The target is a YhcH/YjgK/YiaL family protein from Eubacteriales, and the sequence used here may be one domain of it. Its binding site spans several strands, the neighboring loops and a short helical stretch, mixing aromatic and aliphatic side chains with charged ones, mostly acidic.

Target sequence: MIFGNLMNLESYDYLPKLVKEALLHAKNNKVIEFELGTHEIKGEELFFNRVDYTTKNKEERFWEGHKKYIDVHVVFSGKERIDLNFKENLKFKEFIEKDDFLSFDGNENSTVILEAGDFLICYPEDIHMTCLKADNESSDIKKAIYKVIL

The binder is a 124-residue nanobody, whose loops CDR1, CDR2 and CDR3 supply most of the interface.

Starting sequence: QVQLQESGGGLVQAGGSLKLSCTASGLTIKGLNMGWFRQIARKKREFVASIRRRDGSTNYLDSVKGRFIISRDDAKNTLYLQMNSLKPEDTAVYYCAAGVYGGPESSELRYEYWGQGTQVTVSS

Predicted starting complex, target first:
């Protein structure tokens, strides 16, 4: 997992080509203004979901992981907490292949808070719980979730 | 700004049919997982049907399987639920839902966007 900011992309030249393309797309386009839903950049190899949501309590959220895609979460507005752990530290529940979705039970071992211009990269072993309140108040989030094929 | 608007509900006799529609605005449904849920009076909201974003595969609550057909028209930005052979126990408020996450299709947590619901009443 890699937590960073779009203003410092030169520090991330070592990343896979399509991951760098996702970050550059987020930096160089007004993605916050894109219509909600799925937008293809390179067919199924690189696309993103433009989403708006309101942060929730942990009890209302779920752990997720993926096998086919790297997740690149980019926040454009609001404050989002994302809880993290490694796949080996969580109890595996099921794999839903059609959705590239793995579910887990357990507790976080780390947490990041994303604000405007921040990103989080989750590889297949980086299990994450998104859309969490960063404090006692909910936040309205405007974000993109890029999917980069492995 | 996002709105999912259900229509096509109403009163119908047992054995009859209804077709529900859900039209999205502020949201393009192409590439989203879509679903129908219902709330029977004094009960928790339950899963009815879903259609996956990628391959269009469908899933149904066992008690409606074979009677209900979920479909989508991405060009019209509209989700449908064809309800056939309706029974009094199908009486409920039906909700349209949309989301981007994977997960169990029956989980409400999979869906970020919800309609306000449309009433379906099946008389005996």

Residues are numbered sequentially along each chain, not by an antibody scheme. All structures and effects on binding come from computation, not experiment. Each design is made from, and compared with, the incumbent, meaning the best design so far.

## Design 1: G103D

Gly103, in the binder's CDR3, makes a backbone hydrogen bond to the target's Asp99. Replacing it with aspartate is predicted to impair binding, and no reliable pose emerges. A carboxylate near Asp99 may be repelled, and the loop may also miss glycine's flexibility.

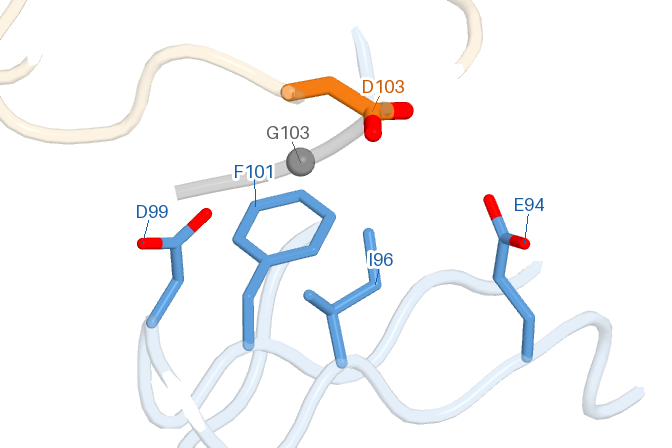
G103D near the target's Ile96, Asp99 and Phe101, with the old side chain gray, the new one orange and target residues blue. Here and below, any dashes link polar atoms that lie close in one sampled model; the text counts only contacts that most of the models share.

## Design 2: Y101R

The binder's Tyr101, also in CDR3, lies against the target's Tyr53, Phe62 and Ile145 and hydrogen-bonds to Tyr53. Arginine here is expected to hurt. The resulting complex is too uncertain to interpret, but a flexible, charged chain is probably a poor replacement for a ring among largely nonpolar neighbors.

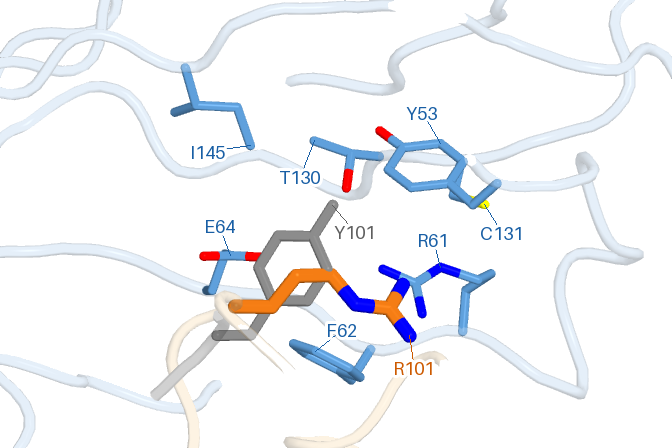
Y101R with the target's Tyr53, Phe62 and Ile145.

## Design 3: L32F

In CDR1, Leu32 only grazes the target's Gly37. The substitution to phenylalanine is predicted to improve binding. The ring rests on both Leu36 and Gly37 of the target. Glycine leaves its backbone exposed, and a broad, flat side chain probably covers that surface better than leucine does. This design becomes the incumbent.

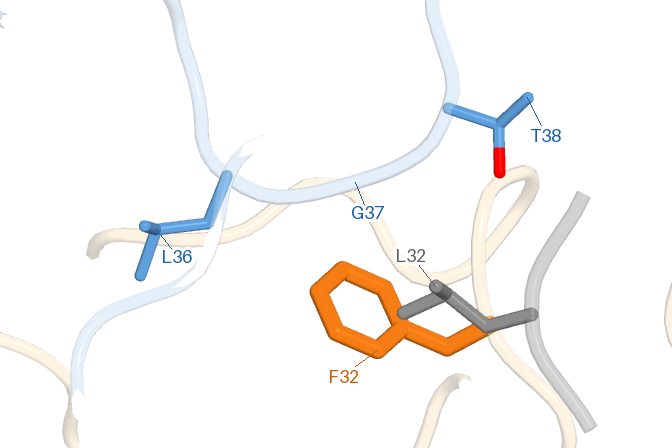
L32F beside the target's Leu36, Gly37 and Thr38.

## Design 4: G103L

Leucine now replaces the binder's Gly103, whose backbone bonds to the target's Asp99. The change is predicted to be damaging, and the model cannot place the binder with confidence. Since leucine is uncharged, repulsion cannot explain both results at this position. The loop, as it sits in this incumbent, may have little room for a side chain.

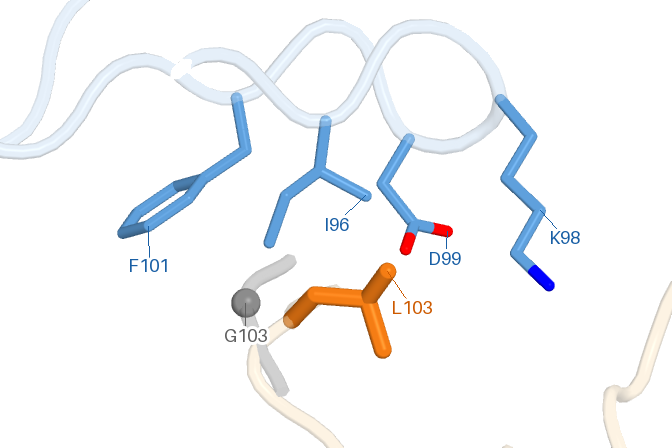
G103L near the target's Ile96, Asp99 and Phe101.

## Design 5: L27M and L109N

Leu27 in CDR1 just brushes the target's Leu36, while Leu109 in CDR3 packs against its Glu60 and Phe62. Changing them to methionine and asparagine, respectively, is predicted to be tolerated, with no clear gain. Met27 grazes the target's Glu35, and Asn109 keeps the contact with Phe62. Neither leucine seems essential, although opposing effects could cancel. The incumbent stays.

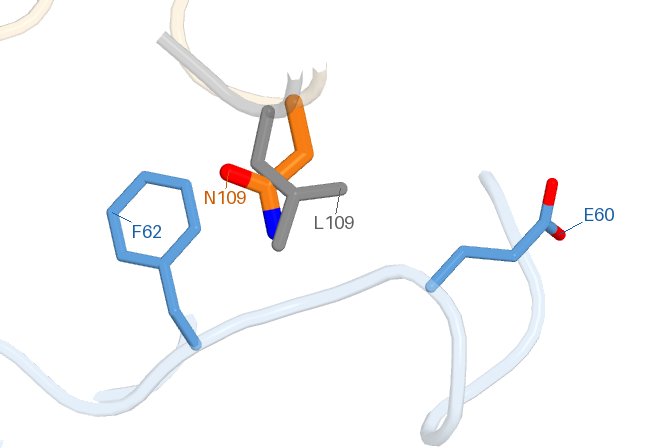
L109N beside the target's Glu60 and Phe62.

## Design 6: L109F

Here the binder's Leu109 alone changes, placing phenylalanine against the target's Glu60 and Phe62. Predicted binding is essentially unchanged. Phe109 keeps both contacts and adds a backbone hydrogen bond to the target's Arg61, a reminder that an extra interaction need not bring a net benefit. The substitution is not kept.

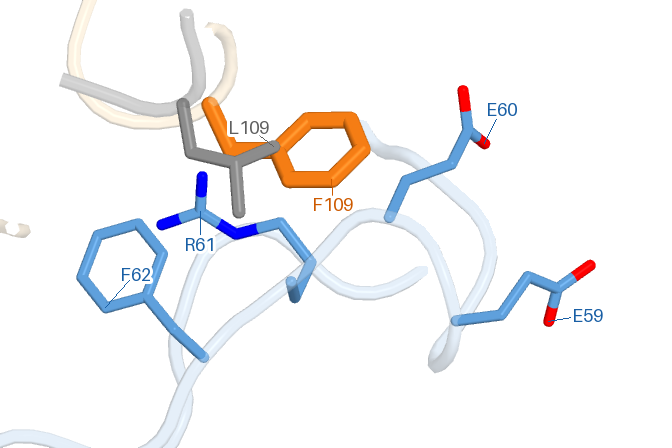
L109F with the target's Glu60, Arg61 and Phe62.

## Design 7: D55Y

Asp55, in CDR2, has only a glancing contact with the target's Lys98. Tyrosine in its place is expected to hurt badly, and leaves no trustworthy pose. So slight a contact does not explain so large an effect. Aspartate may instead help shape the loop, as it often does in turns.

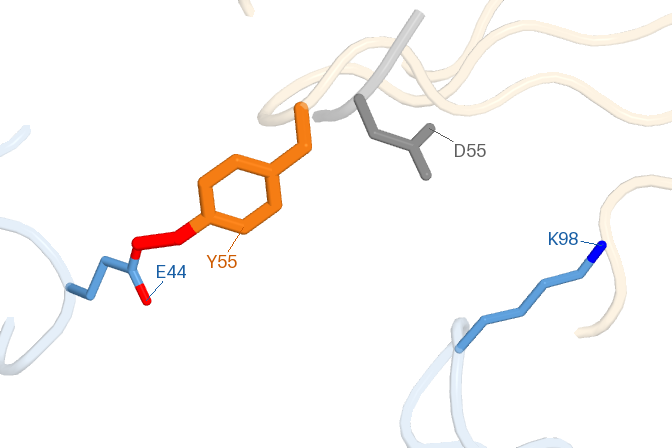
D55Y near the target's Glu44 and Lys98.

## Design 8: D55E

Glutamate preserves the charge of the binder's Asp55, at the fringe of the target's Lys98, and adds a methylene group. This substitution is predicted to impair binding, though less severely than tyrosine. The pose is again uncertain. Charge alone appears insufficient, which suggests that aspartate's short reach matters too.

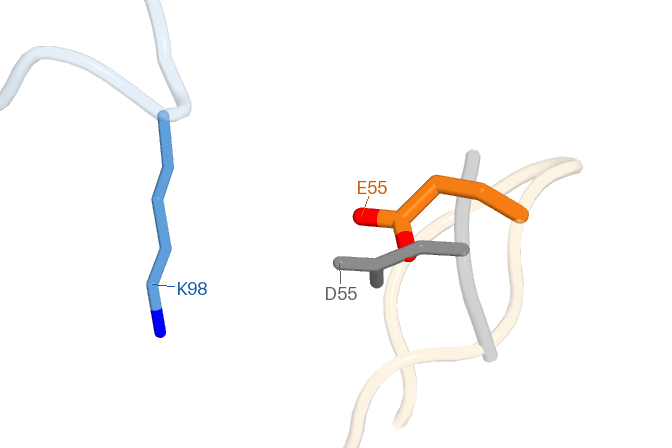
D55E near the target's Lys98.

## Design 9: L109A

Alanine trims away most of the binder's Leu109, the side chain lying on the target's Glu60 and Phe62. It is expected neither to help nor to hurt. Ala109 still touches Phe62. With small, polar and aromatic residues all accepted, this position probably contributes little through its side chain. The incumbent retains leucine.

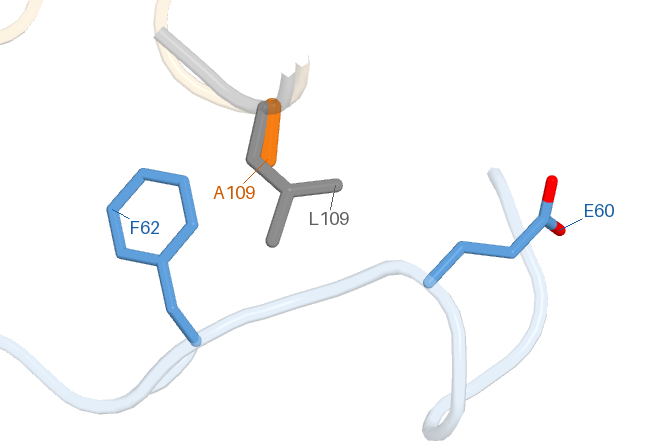
L109A beside the target's Glu60 and Phe62.

## Design 10: Y113N

Tyr113, near the end of CDR3, hydrogen-bonds to the backbone of the target's Asp52. Asparagine is predicted to be tolerated, without advantage. It makes no lasting contact, and the binder's Tyr101 also loses its packing on the target's Phe62. The Asp52 bond thus seems dispensable, perhaps because water can replace it. The substitution is not carried forward.

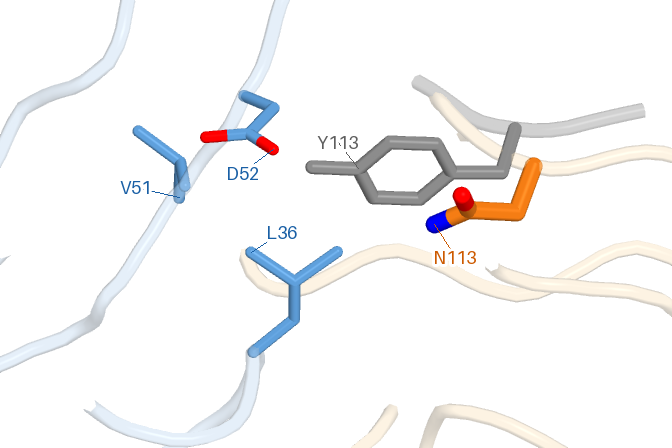
Y113N with the target's Leu36, Val51 and Asp52.

## Design 11: L27F

Phenylalanine replaces the binder's Leu27, which scarcely reaches the target's Leu36. The predicted effect on binding is neutral. Phe27 does pack on Leu36, and the adjacent Thr28 settles against the target's Glu35, but these contacts may be too peripheral to matter. The incumbent is unchanged.

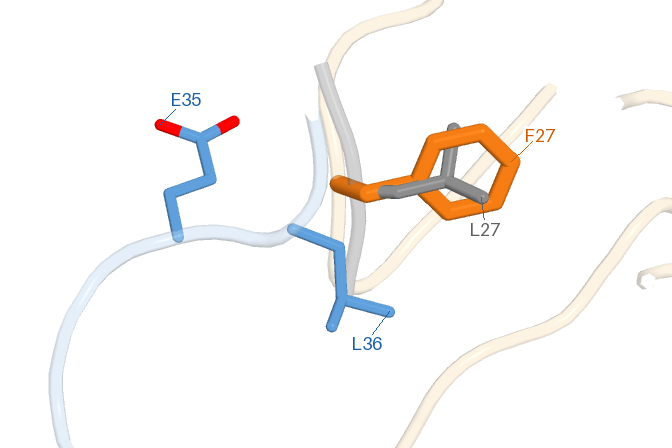
L27F beside the target's Glu35 and Leu36.

## Design 12: V100S

Val100, in CDR3, sits against Asn49 and Val51 on a target strand. Changing it to serine is predicted to be damaging, and no dependable pose is found. A small hydroxyl-bearing side chain presumably leaves Val51 poorly covered, giving up nonpolar contact.

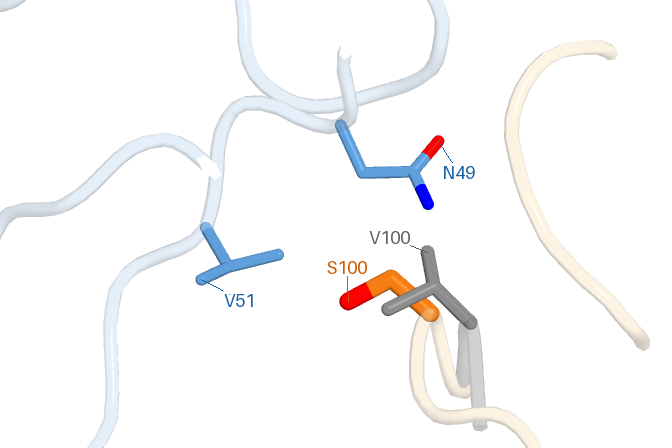
V100S with the target's Asn49 and Val51.

## Design 13: E112L

Glu112, in CDR3, packs against the target's Tyr53. Leucine here is expected to help. It keeps that contact and also reaches the target's Val51. The likely reason is that leucine can bury this nonpolar patch without the cost of stripping water from a carboxylate. This design, carrying L32F and E112L, is the new incumbent.

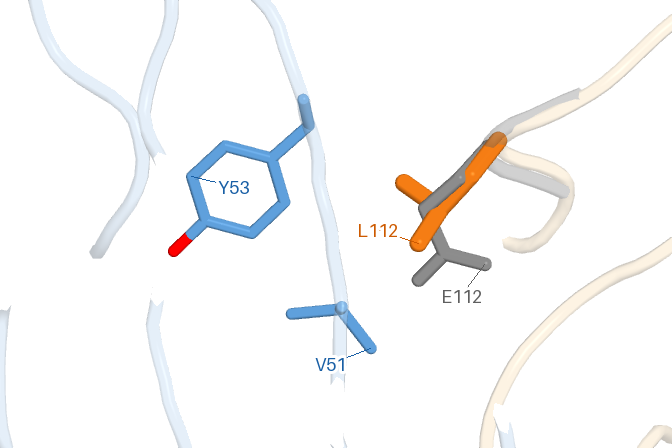
E112L beside the target's Val51 and Tyr53.

## Design 14: V100I and G103L

In this incumbent, the binder's Val100 packs on the target's Val51, and Gly103 only skims its Ile96, Asp99 and Phe101. Introducing isoleucine at 100 and leucine at 103 is predicted to improve binding greatly. Ile100 contacts both Asn49 and Val51, while Leu103 lies against the target's Phe62 and Phe101, plausibly enlarging the buried hydrophobic surface.

G103L was unfavorable in Design 4, but that design had neither Leu112 nor Ile100. Either might position the loop so that leucine fits, and Gly103 had already lost its bond to Asp99 before this step. Because V100I is never tested alone, the gain belongs to the pair, and both enter the incumbent.

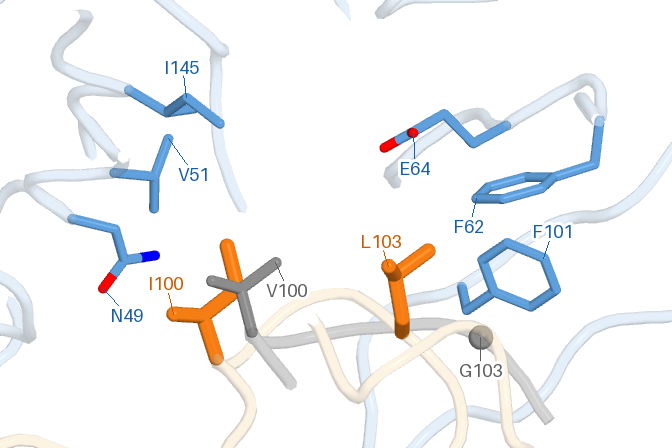
V100I and G103L with the target's Asn49, Val51, Phe62 and Phe101.

## Design 15: P104G

Pro104, in CDR3, rests on the target's Ile96 and Phe101. Glycine is predicted to impair binding. It makes only faint contact with the target's Glu94 and Ile96, and the effects spread. The binder's Leu103 leaves Phe101, and its Glu105 and Arg110 lose their salt bridges to the target's Lys98 and Asp99, respectively.

Arg110 instead packs on the target's Phe62 and Phe101, and the binder's Arg53 gains a hydrogen bond to the target's Thr38, but these do not appear to compensate. Proline probably both supplies packing and holds the loop in shape, and it is retained.

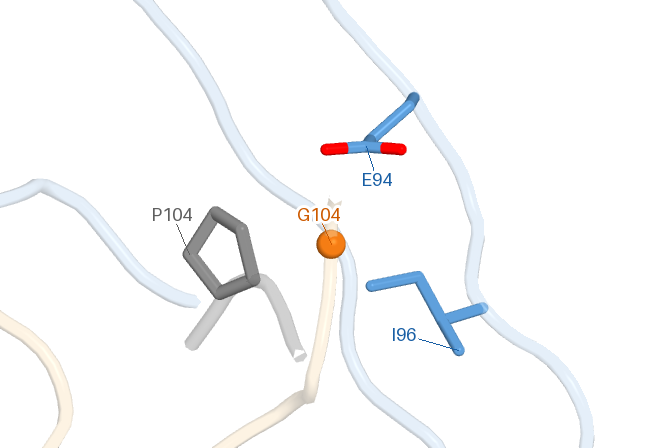
P104G near the target's Glu94 and Ile96, with the old binder laid onto the new pose.

## Design 16: R52I and R53I

Both CDR2 arginines become isoleucine. Arg52 forms a salt bridge with the target's Asp99 and packs on its Lys98, despite their like charges. Arg53 lies on the target's Thr38 and pairs with its Glu40. The double substitution is predicted to be severely damaging.

Ile52 has no persistent contact, Ile53 hardly reaches Thr38, and the binder's Arg110 also loses its bridge to Asp99. These acidic residues probably need long, positively charged partners, though the loss cannot be divided between the two substitutions.

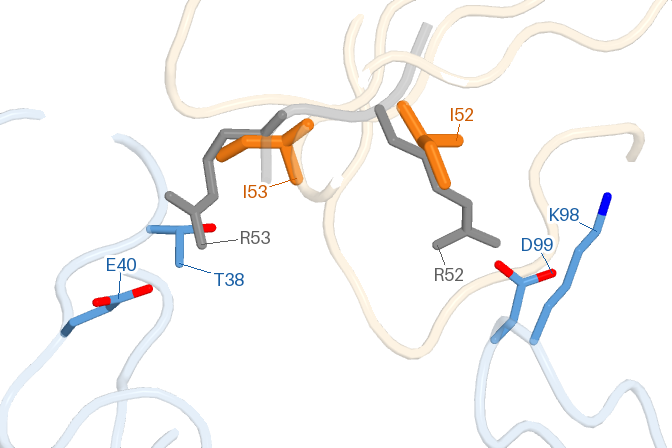
R52I and R53I with the target's Thr38, Glu40, Lys98 and Asp99.

## What the predictions favor

The best design overall is Design 14, which carries L32F, V100I, G103L and E112L. It has a confidently modelled interface and is predicted to bind far better than the starting nanobody.

Final sequence: QVQLQESGGGLVQAGGSLKLSCTASGLTIKGFNMGWFRQIARKKREFVASIRRRDGSTNYLDSVKGRFIISRDDAKNTLYLQMNSLKPEDTAVYYCAAGIYGLPESSELRYLYWGQGTQVTVSS

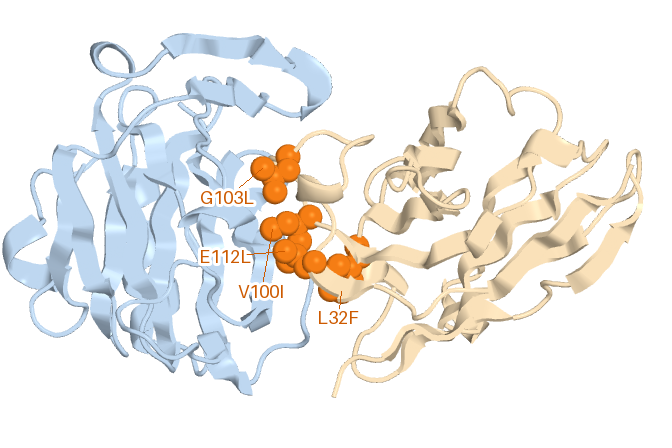
The final complex, with the target pale blue, the binder pale orange and side chains that differ from the start as orange spheres.

The predictions favor a hydrophobic center supplied by CDR3. Branched nonpolar residues at binder positions 100 and 112 cover the target's Val51, while Leu103 and a rigid Pro104 cover its Phe62, Phe101 and Ile96. Leucine at 103 is favored only in the company of Ile100 and Leu112. Position 101 prefers tyrosine to arginine, and in the final model its ring has new target neighbors: Phe47, Tyr69, Asp99 and Asp100. In CDR1, an aromatic residue at 32 suits the target's Leu36 and Gly37.

Around this center, the models favor complementary charges. The binder's Arg52 and Arg110 meet the target's Asp99, its Arg53 and Arg54 meet Glu40, with Arg54 also reaching Glu44, and its Glu105 meets Lys98. Binder positions 27, 109 and 113 appear permissive. The changes to avoid are serine at 100, aspartate at 103, glycine at 104, tyrosine or even glutamate in place of Asp55, and exchanging both Arg52 and Arg53 for nonpolar residues.